# Reshaping a nanobody against a DUF3077 protein

The target was a DUF3077 domain-containing protein from Gammaproteobacteria.

Target sequence: MALFAVQGDVPFEQAFSELSVMLGCIRHLTTEAEMENDRQAGSAARILSGLAKALIDDMELGLRKALVSHK

Starting nanobody, numbered sequentially along the chain: QVQLQESGGGLEQPGGSLRLSCATSGVDLNRNEIGWYRQAPGKQRELVATFVGVNIMIYADFVEGRFTISRDNAKNTVYLQMNGLRPEDTAVYYCHAGLVDLRDDRYSSYWGQGTQVTVSS

Every structure and binding outcome here comes from prediction, and nothing was measured in the lab.

## 1. H96M

With H96M installed, the nanobody was predicted to be a poorer binder than the starting design, which served as the baseline. H96, in the binder's CDR3, had rested against the target's H28. With methionine there, the model could not place the nanobody reliably. Histidine offers a flat, polar ring, and a flexible, greasy chain may have been a poor substitute for it. The baseline kept H96.

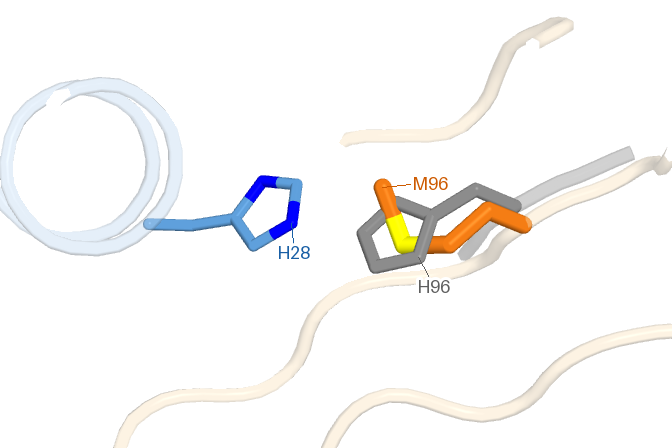
H96M beside the target's H28, with the old side chain in gray, the new one in orange and target residues in blue. Here and below, any dashes link polar atoms that lie close in one sampled model; the text follows the consensus of the predictions, so the two can differ.

## 2. G53P

G53P seemed, in the prediction, to diminish affinity sharply. The binder's G53 sat in CDR2 and only grazed the target's V21, while the proline mutant had no dependable binding position. Glycine can adopt backbone angles that proline's ring forbids, so the replacement may have distorted a loop whose V52 and I56 both lay against the target. Glycine stayed.

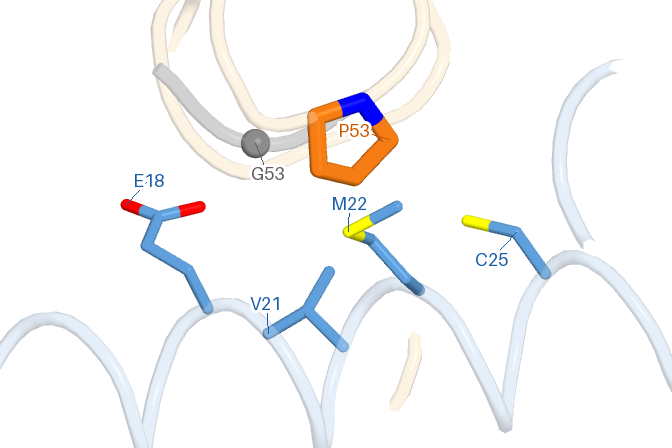
G53P with target residues E18, V21, M22 and C25.

## 3. Y107L

For the Y107L mutant, predicted affinity rose relative to the baseline. The tyrosine, in the binder's CDR3, had lain against the target's G24, C25 and H28. Leucine kept H28 but traded the other two for R27 and T31, about a turn farther along the same helix.

The smaller side chain may have fitted more comfortably there, where it could meet the nonpolar stem of R27 and the methyl group of T31. Y107L was carried forward as the new baseline.

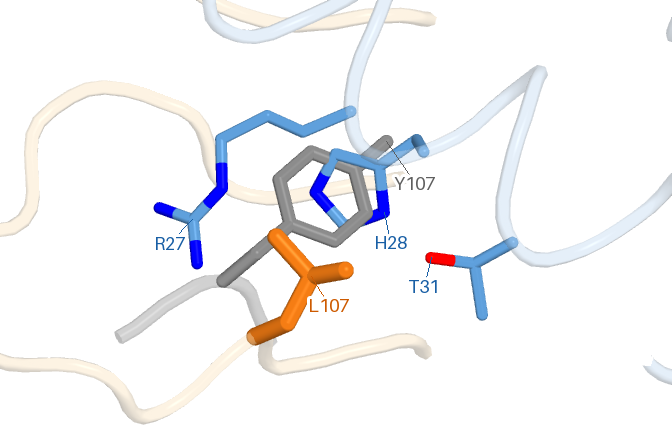
Y107L with target residues R27, H28 and T31, the old binder overlaid on the new pose.

## 4. V54A

With V54A included, the nanobody was expected to track the baseline closely. Neither valine nor alanine at this CDR2 position made lasting contact with the target, which probably explains why trimming the side chain mattered so little. A contact between the binder's I58 and the target's I47 disappeared at no apparent cost. The replacement was not kept.

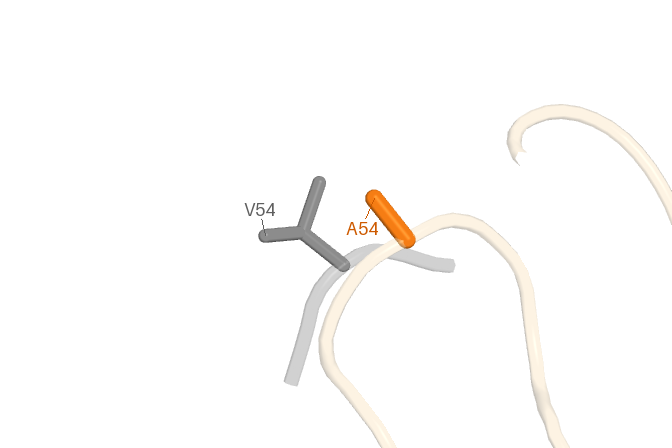
V54A, with no target residue near enough to draw.

## 5. E33F

Modelled binding by the E33F mutant trailed the baseline by a wide margin. The binder's E33, in CDR1, had leaned on the target's C25, and phenylalanine left the complex without a trustworthy arrangement. A nonpolar side chain is a reasonable neighbour for cysteine, but a broad, rigid ring may have been more than this space could hold. The baseline was unchanged.

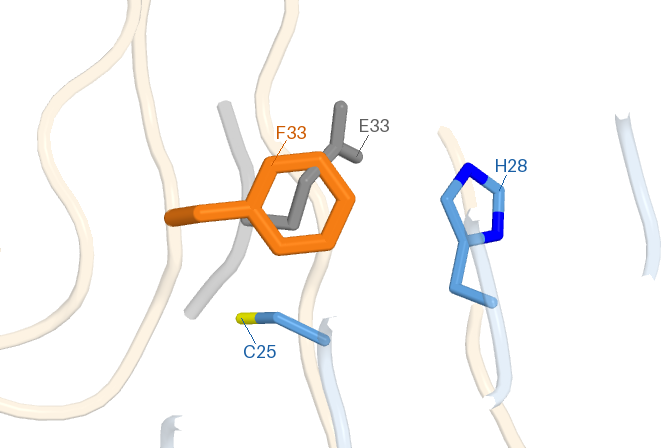
E33F with target residues C25 and H28.

## 6. I56R

With I56R installed, the nanobody was predicted to be a far inferior binder. I56, in its CDR2, had nestled against the target's M22 and L48, both hydrophobic. The arginine mutant could not be positioned with any certainty. A charged group is costly to pull out of water, and this greasy patch probably offered nothing in return. Isoleucine was retained.

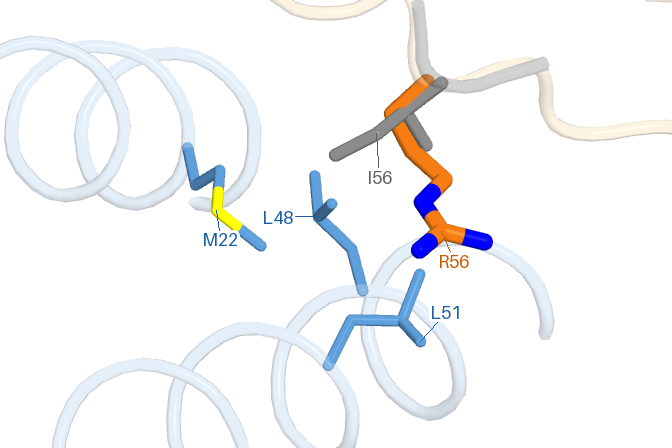
I56R with target residues M22, L48 and L51, the mutant overlaid on the earlier design's pose.

## 7. R106P

R106P appeared to weaken modelled binding greatly. The binder's R106, in CDR3, had no persistent contact with the target, yet the proline mutant yielded no reliable complex. The contacts did not explain this result. Proline may have constrained the backbone between the binder's D105 and L107, which both touched the target, but that was only a guess. The replacement was set aside.

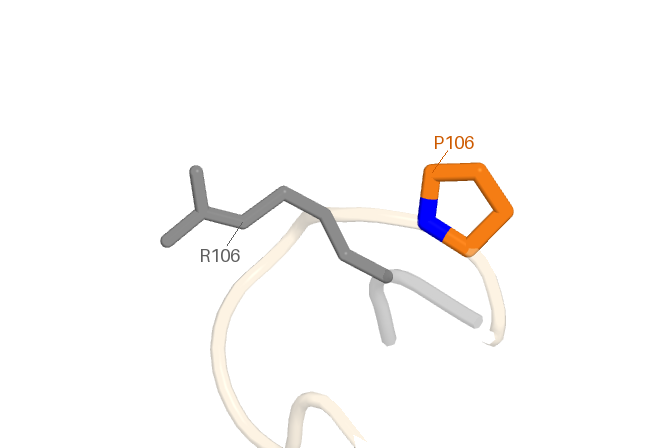
R106P overlaid on the earlier design's pose, with no target residue close enough to show.

## 8. N32W

For the N32W mutant, computed affinity fell far below the baseline. N32, in the binder's CDR1, had only brushed the target's V21, and with tryptophan the model settled on no convincing placement. Swapping a small polar side chain for the largest aromatic one may have crowded the loop or changed its shape. N32 remained.

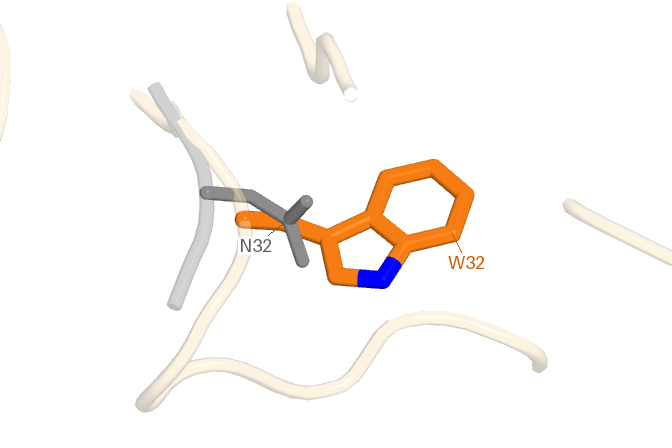
N32W, with no target residue within drawing range.

## 9. V52I

As long as V52I was included, the nanobody was expected to underperform the baseline badly. The binder's V52, in CDR2, had fitted among the target's M22, C25 and L48. Isoleucine still reached C25 and L48 but lost M22.

The two side chains differ by a single carbon and are both hydrophobic, so the likely problem was fit. In a snug site, a little extra volume can push away a neighbouring contact. Valine stayed.

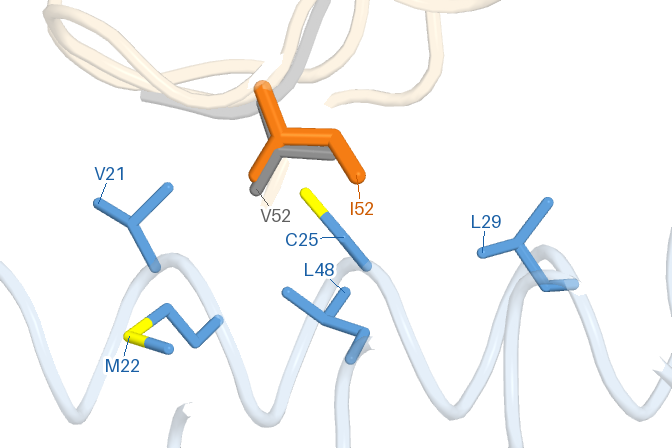
V52I among target residues V21, M22, C25, L29 and L48.

## 10. D104S

Predicted binding by the D104S mutant resembled that of the baseline. D104, in the binder's CDR3, had made only glancing contact with the target's R27, and serine made no consistent contact at all. Aspartate near arginine can look like a useful charge pair, but this one apparently contributed little. The baseline kept D104.

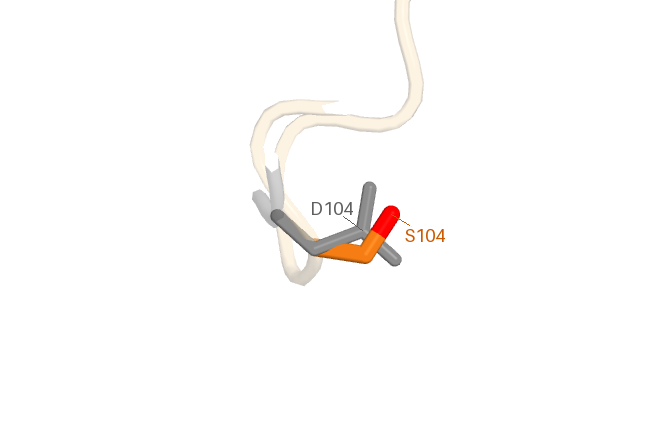
D104S, with no target residue near enough to appear.

## 11. R31T

With R31T installed, the nanobody came out as a much poorer binder in the prediction. R31, in its CDR1, had donated a hydrogen bond to the target's S17. Threonine lost that bond and merely skimmed the target's V21, and the nanobody shifted on the target. Threonine can form hydrogen bonds too, but it probably lacked the reach for this one. Arginine was retained.

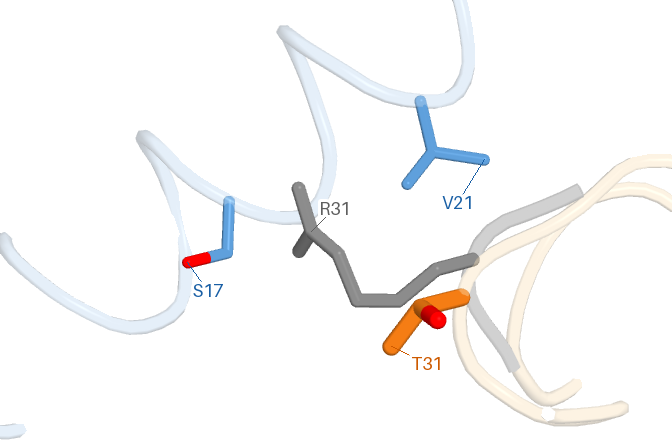
R31T with target residues S17 and V21.

## 12. G98H

G98H seemed to cut predicted affinity steeply. The binder's G98, in CDR3, had been in faint contact with the target's H28, and the histidine mutant had no well-defined binding position. Glycine lets a loop pass close to another surface, and there may have been no room for a ring so near the target's helix. The replacement was dropped.

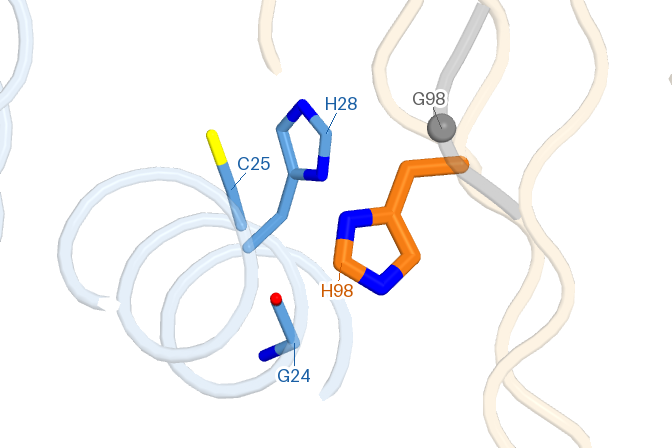
G98H with target residues G24, C25 and H28.

## 13. I56D

For the I56D mutant, predicted affinity dropped far below the baseline. As with arginine at this CDR2 position, the model found no reliable complex once the isoleucine that met the target's M22 and L48 was gone. A long positive side chain and a short negative one had now fared alike, suggesting that the patch needed a hydrophobic partner. I56 stayed.

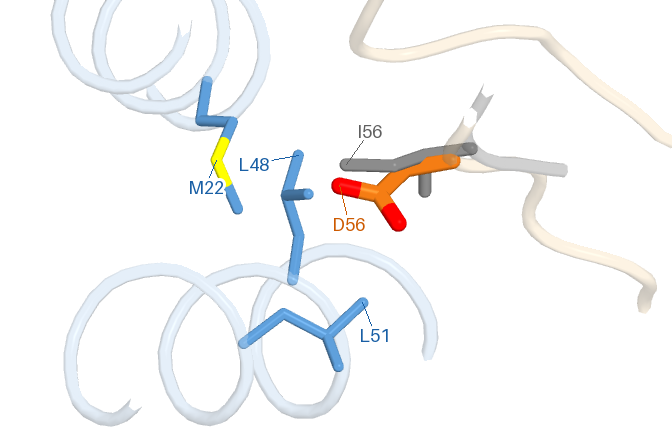
I56D with target residues M22, L48 and L51, the mutant superimposed on the earlier design's pose.

## 14. E33L

With E33L included, the nanobody was expected to outbind the baseline. Glutamate at this CDR1 position had contacted only the target's C25, whereas leucine touched C25, H28 and L29. Elsewhere, the binder's I56 regained a contact with the target's L51 that it had made in the starting design.

Leucine probably helped by removing a charge from a largely nonpolar site and filling it without the bulk of phenylalanine. E33L joined Y107L in the new baseline.

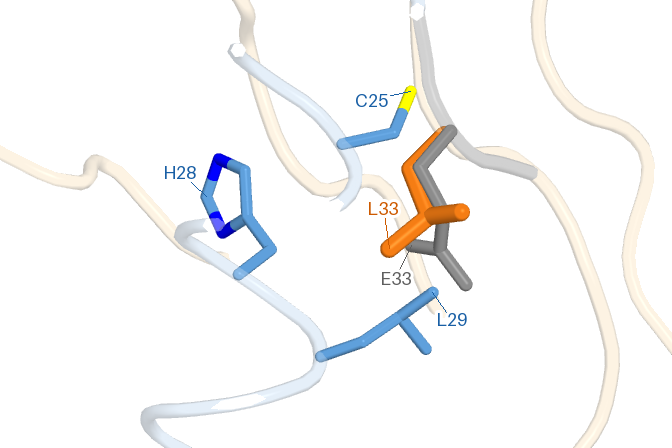
E33L with target residues C25, H28 and L29.

## 15. V100P

Computed binding by the V100P mutant trailed that of the baseline. The binder's V100, in CDR3, had covered the target's G24 and C25, and proline held on to G24 alone.

The changes spread beyond the loop. The binder's R45 lost its salt bridge to the target's E32, its L47 lost the target's A41, and its V52 lost the target's M22. A new hydrogen bond from the binder's S109 to the target's H28 evidently did not compensate. Proline may have bent CDR3 enough to unsettle the wider interface, and V100 was kept.

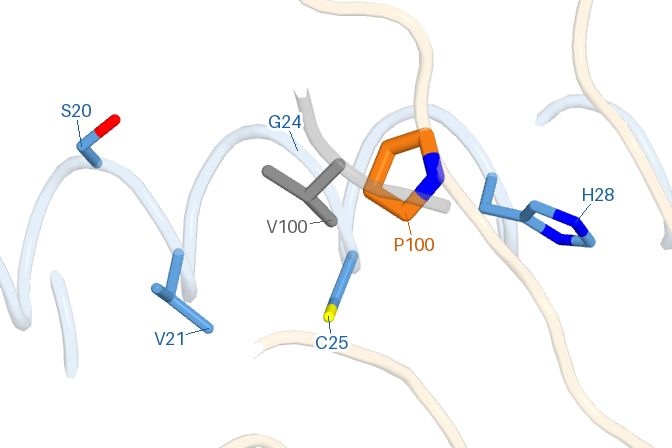
V100P with target residues S20, V21, G24, C25 and H28.

## 16. R106P

With R106P installed, this time on the baseline carrying E33L, the nanobody was predicted to be a roughly equivalent binder. Neither arginine nor proline at this CDR3 position held a contact with the target, although the binder's neighbouring D105 lost its backbone hydrogen bond to the target's R27.

The same replacement had been very costly in mutant 7, so proline was not simply forbidden here. Perhaps L33 steadied the interface enough to absorb it, or perhaps the difference reflected uncertainty in the predictions. R106P was not carried forward.

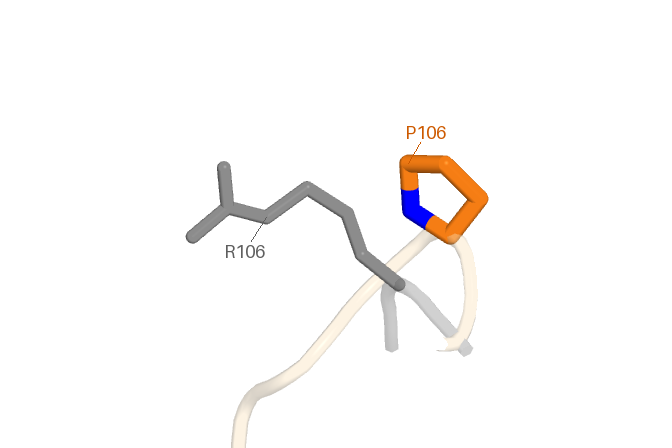
R106P, with no target residue close enough to draw.

## 17. R31H

R31H appeared to diminish modelled affinity. Histidine at this CDR1 position settled against the target's V21 but gave up arginine's hydrogen bond to the target's S17. The penalty was milder than with threonine, possibly because the ring made a fuller contact with V21, though the baselines also differed. Both shorter side chains lost S17, which suggested that arginine's length mattered. R31 remained.

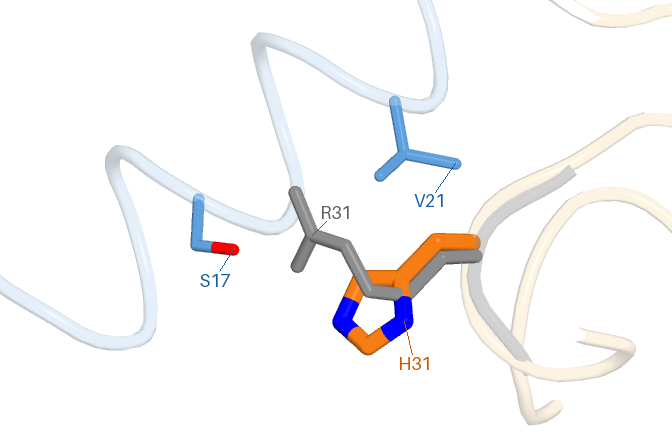
R31H with target residues S17 and V21.

## 18. L33I

For the L33I mutant, predicted affinity fell sharply. Isoleucine in the binder's CDR1 touched the same target residues as leucine had: C25, H28 and L29. The differences lay elsewhere. The binder's V52 lost the target's M22, and the backbone hydrogen bonds from the binder's L99 to H28 and from its D105 to R27 both vanished. The binder's S109 gained a hydrogen bond to H28.

Isoleucine is the same size as leucine but branches closer to the backbone, and that shape may have nudged the neighbouring loops out of position. Leucine stayed.

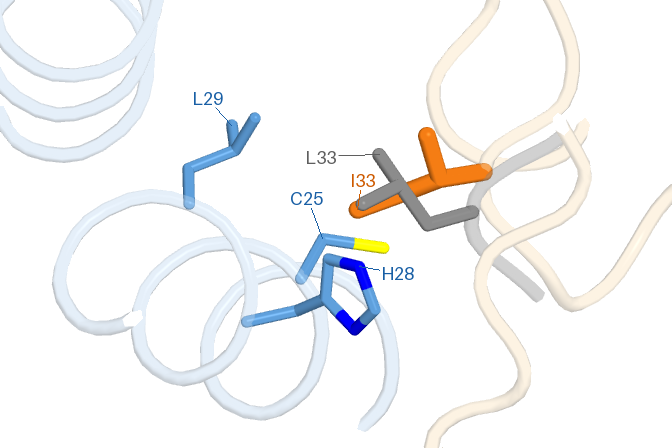
L33I with target residues C25, H28 and L29.

## 19. D105L

As long as D105L was included, the nanobody was expected to fall well short of the baseline. D105, in its CDR3, had formed a backbone hydrogen bond with the target's R27, and the leucine mutant could not be placed reliably.

That bond alone was an unlikely explanation, since mutant 16 had lost it at little cost. Aspartate may also have supported the loop's shape or complemented the positive charge of R27. The replacement was not kept.

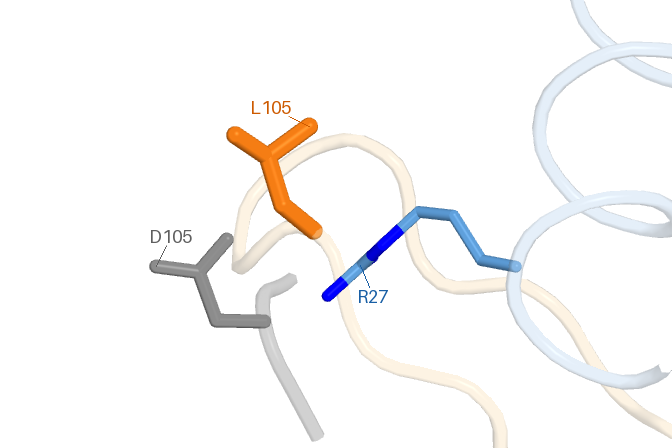
D105L with the target's R27, the mutant overlaid on the earlier design's pose.

## The best design

The best design carried E33L + Y107L. It was predicted to bind far better than the starting nanobody, although its modelled interface was only moderately certain.

Final sequence: QVQLQESGGGLEQPGGSLRLSCATSGVDLNRNLIGWYRQAPGKQRELVATFVGVNIMIYADFVEGRFTISRDNAKNTVYLQMNGLRPEDTAVYYCHAGLVDLRDDRLSSYWGQGTQVTVSS

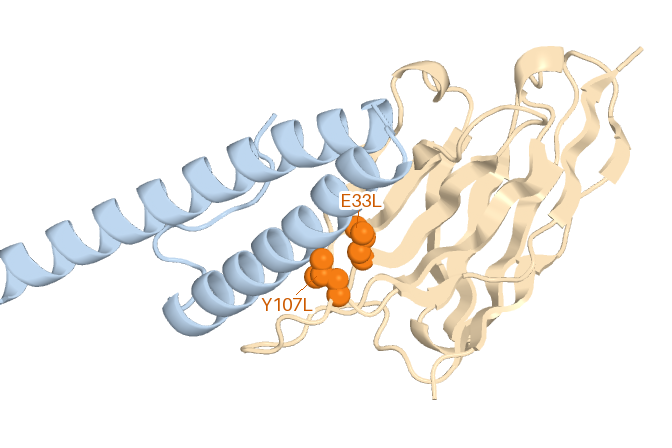
The final complex, with the target in pale blue, the binder in pale orange and the side chains that differ from the start as orange spheres.

## What this target wants

The predictions favored closely fitted aliphatic side chains against the target's helices. On the binder, that meant leucine at 33 for C25, H28 and L29, and leucine at 107 for R27, H28 and T31. It also meant valine at 52 for M22, C25 and L48, isoleucine at 56 for M22, L48 and L51, and valine at 100 for G24 and C25. Shape counted as much as greasiness, since isoleucine was predicted to be a costly substitute at both 33 and 52.

Among the binder's polar residues, the models favored the long R31 for reaching the target's S17, and D105 beside the target's R27. H96 was preferred to methionine in the starting design.

The binder's framework also carried part of the modelled interface. Its R45 formed salt bridges with the target's E32 and E36, its D61 paired with the target's R39, and its L47, A60, D61 and F62 surrounded the target's Q40. None of these was replaced, so their importance was untested.

The predictions argued against a charge at binder position 56, large rings at 32, 33 and 98, and proline at 53 or 100. Proline at 106 gave mixed results, while the smaller side chains tried at 54 and 104, positions with little or no target contact, made no clear difference.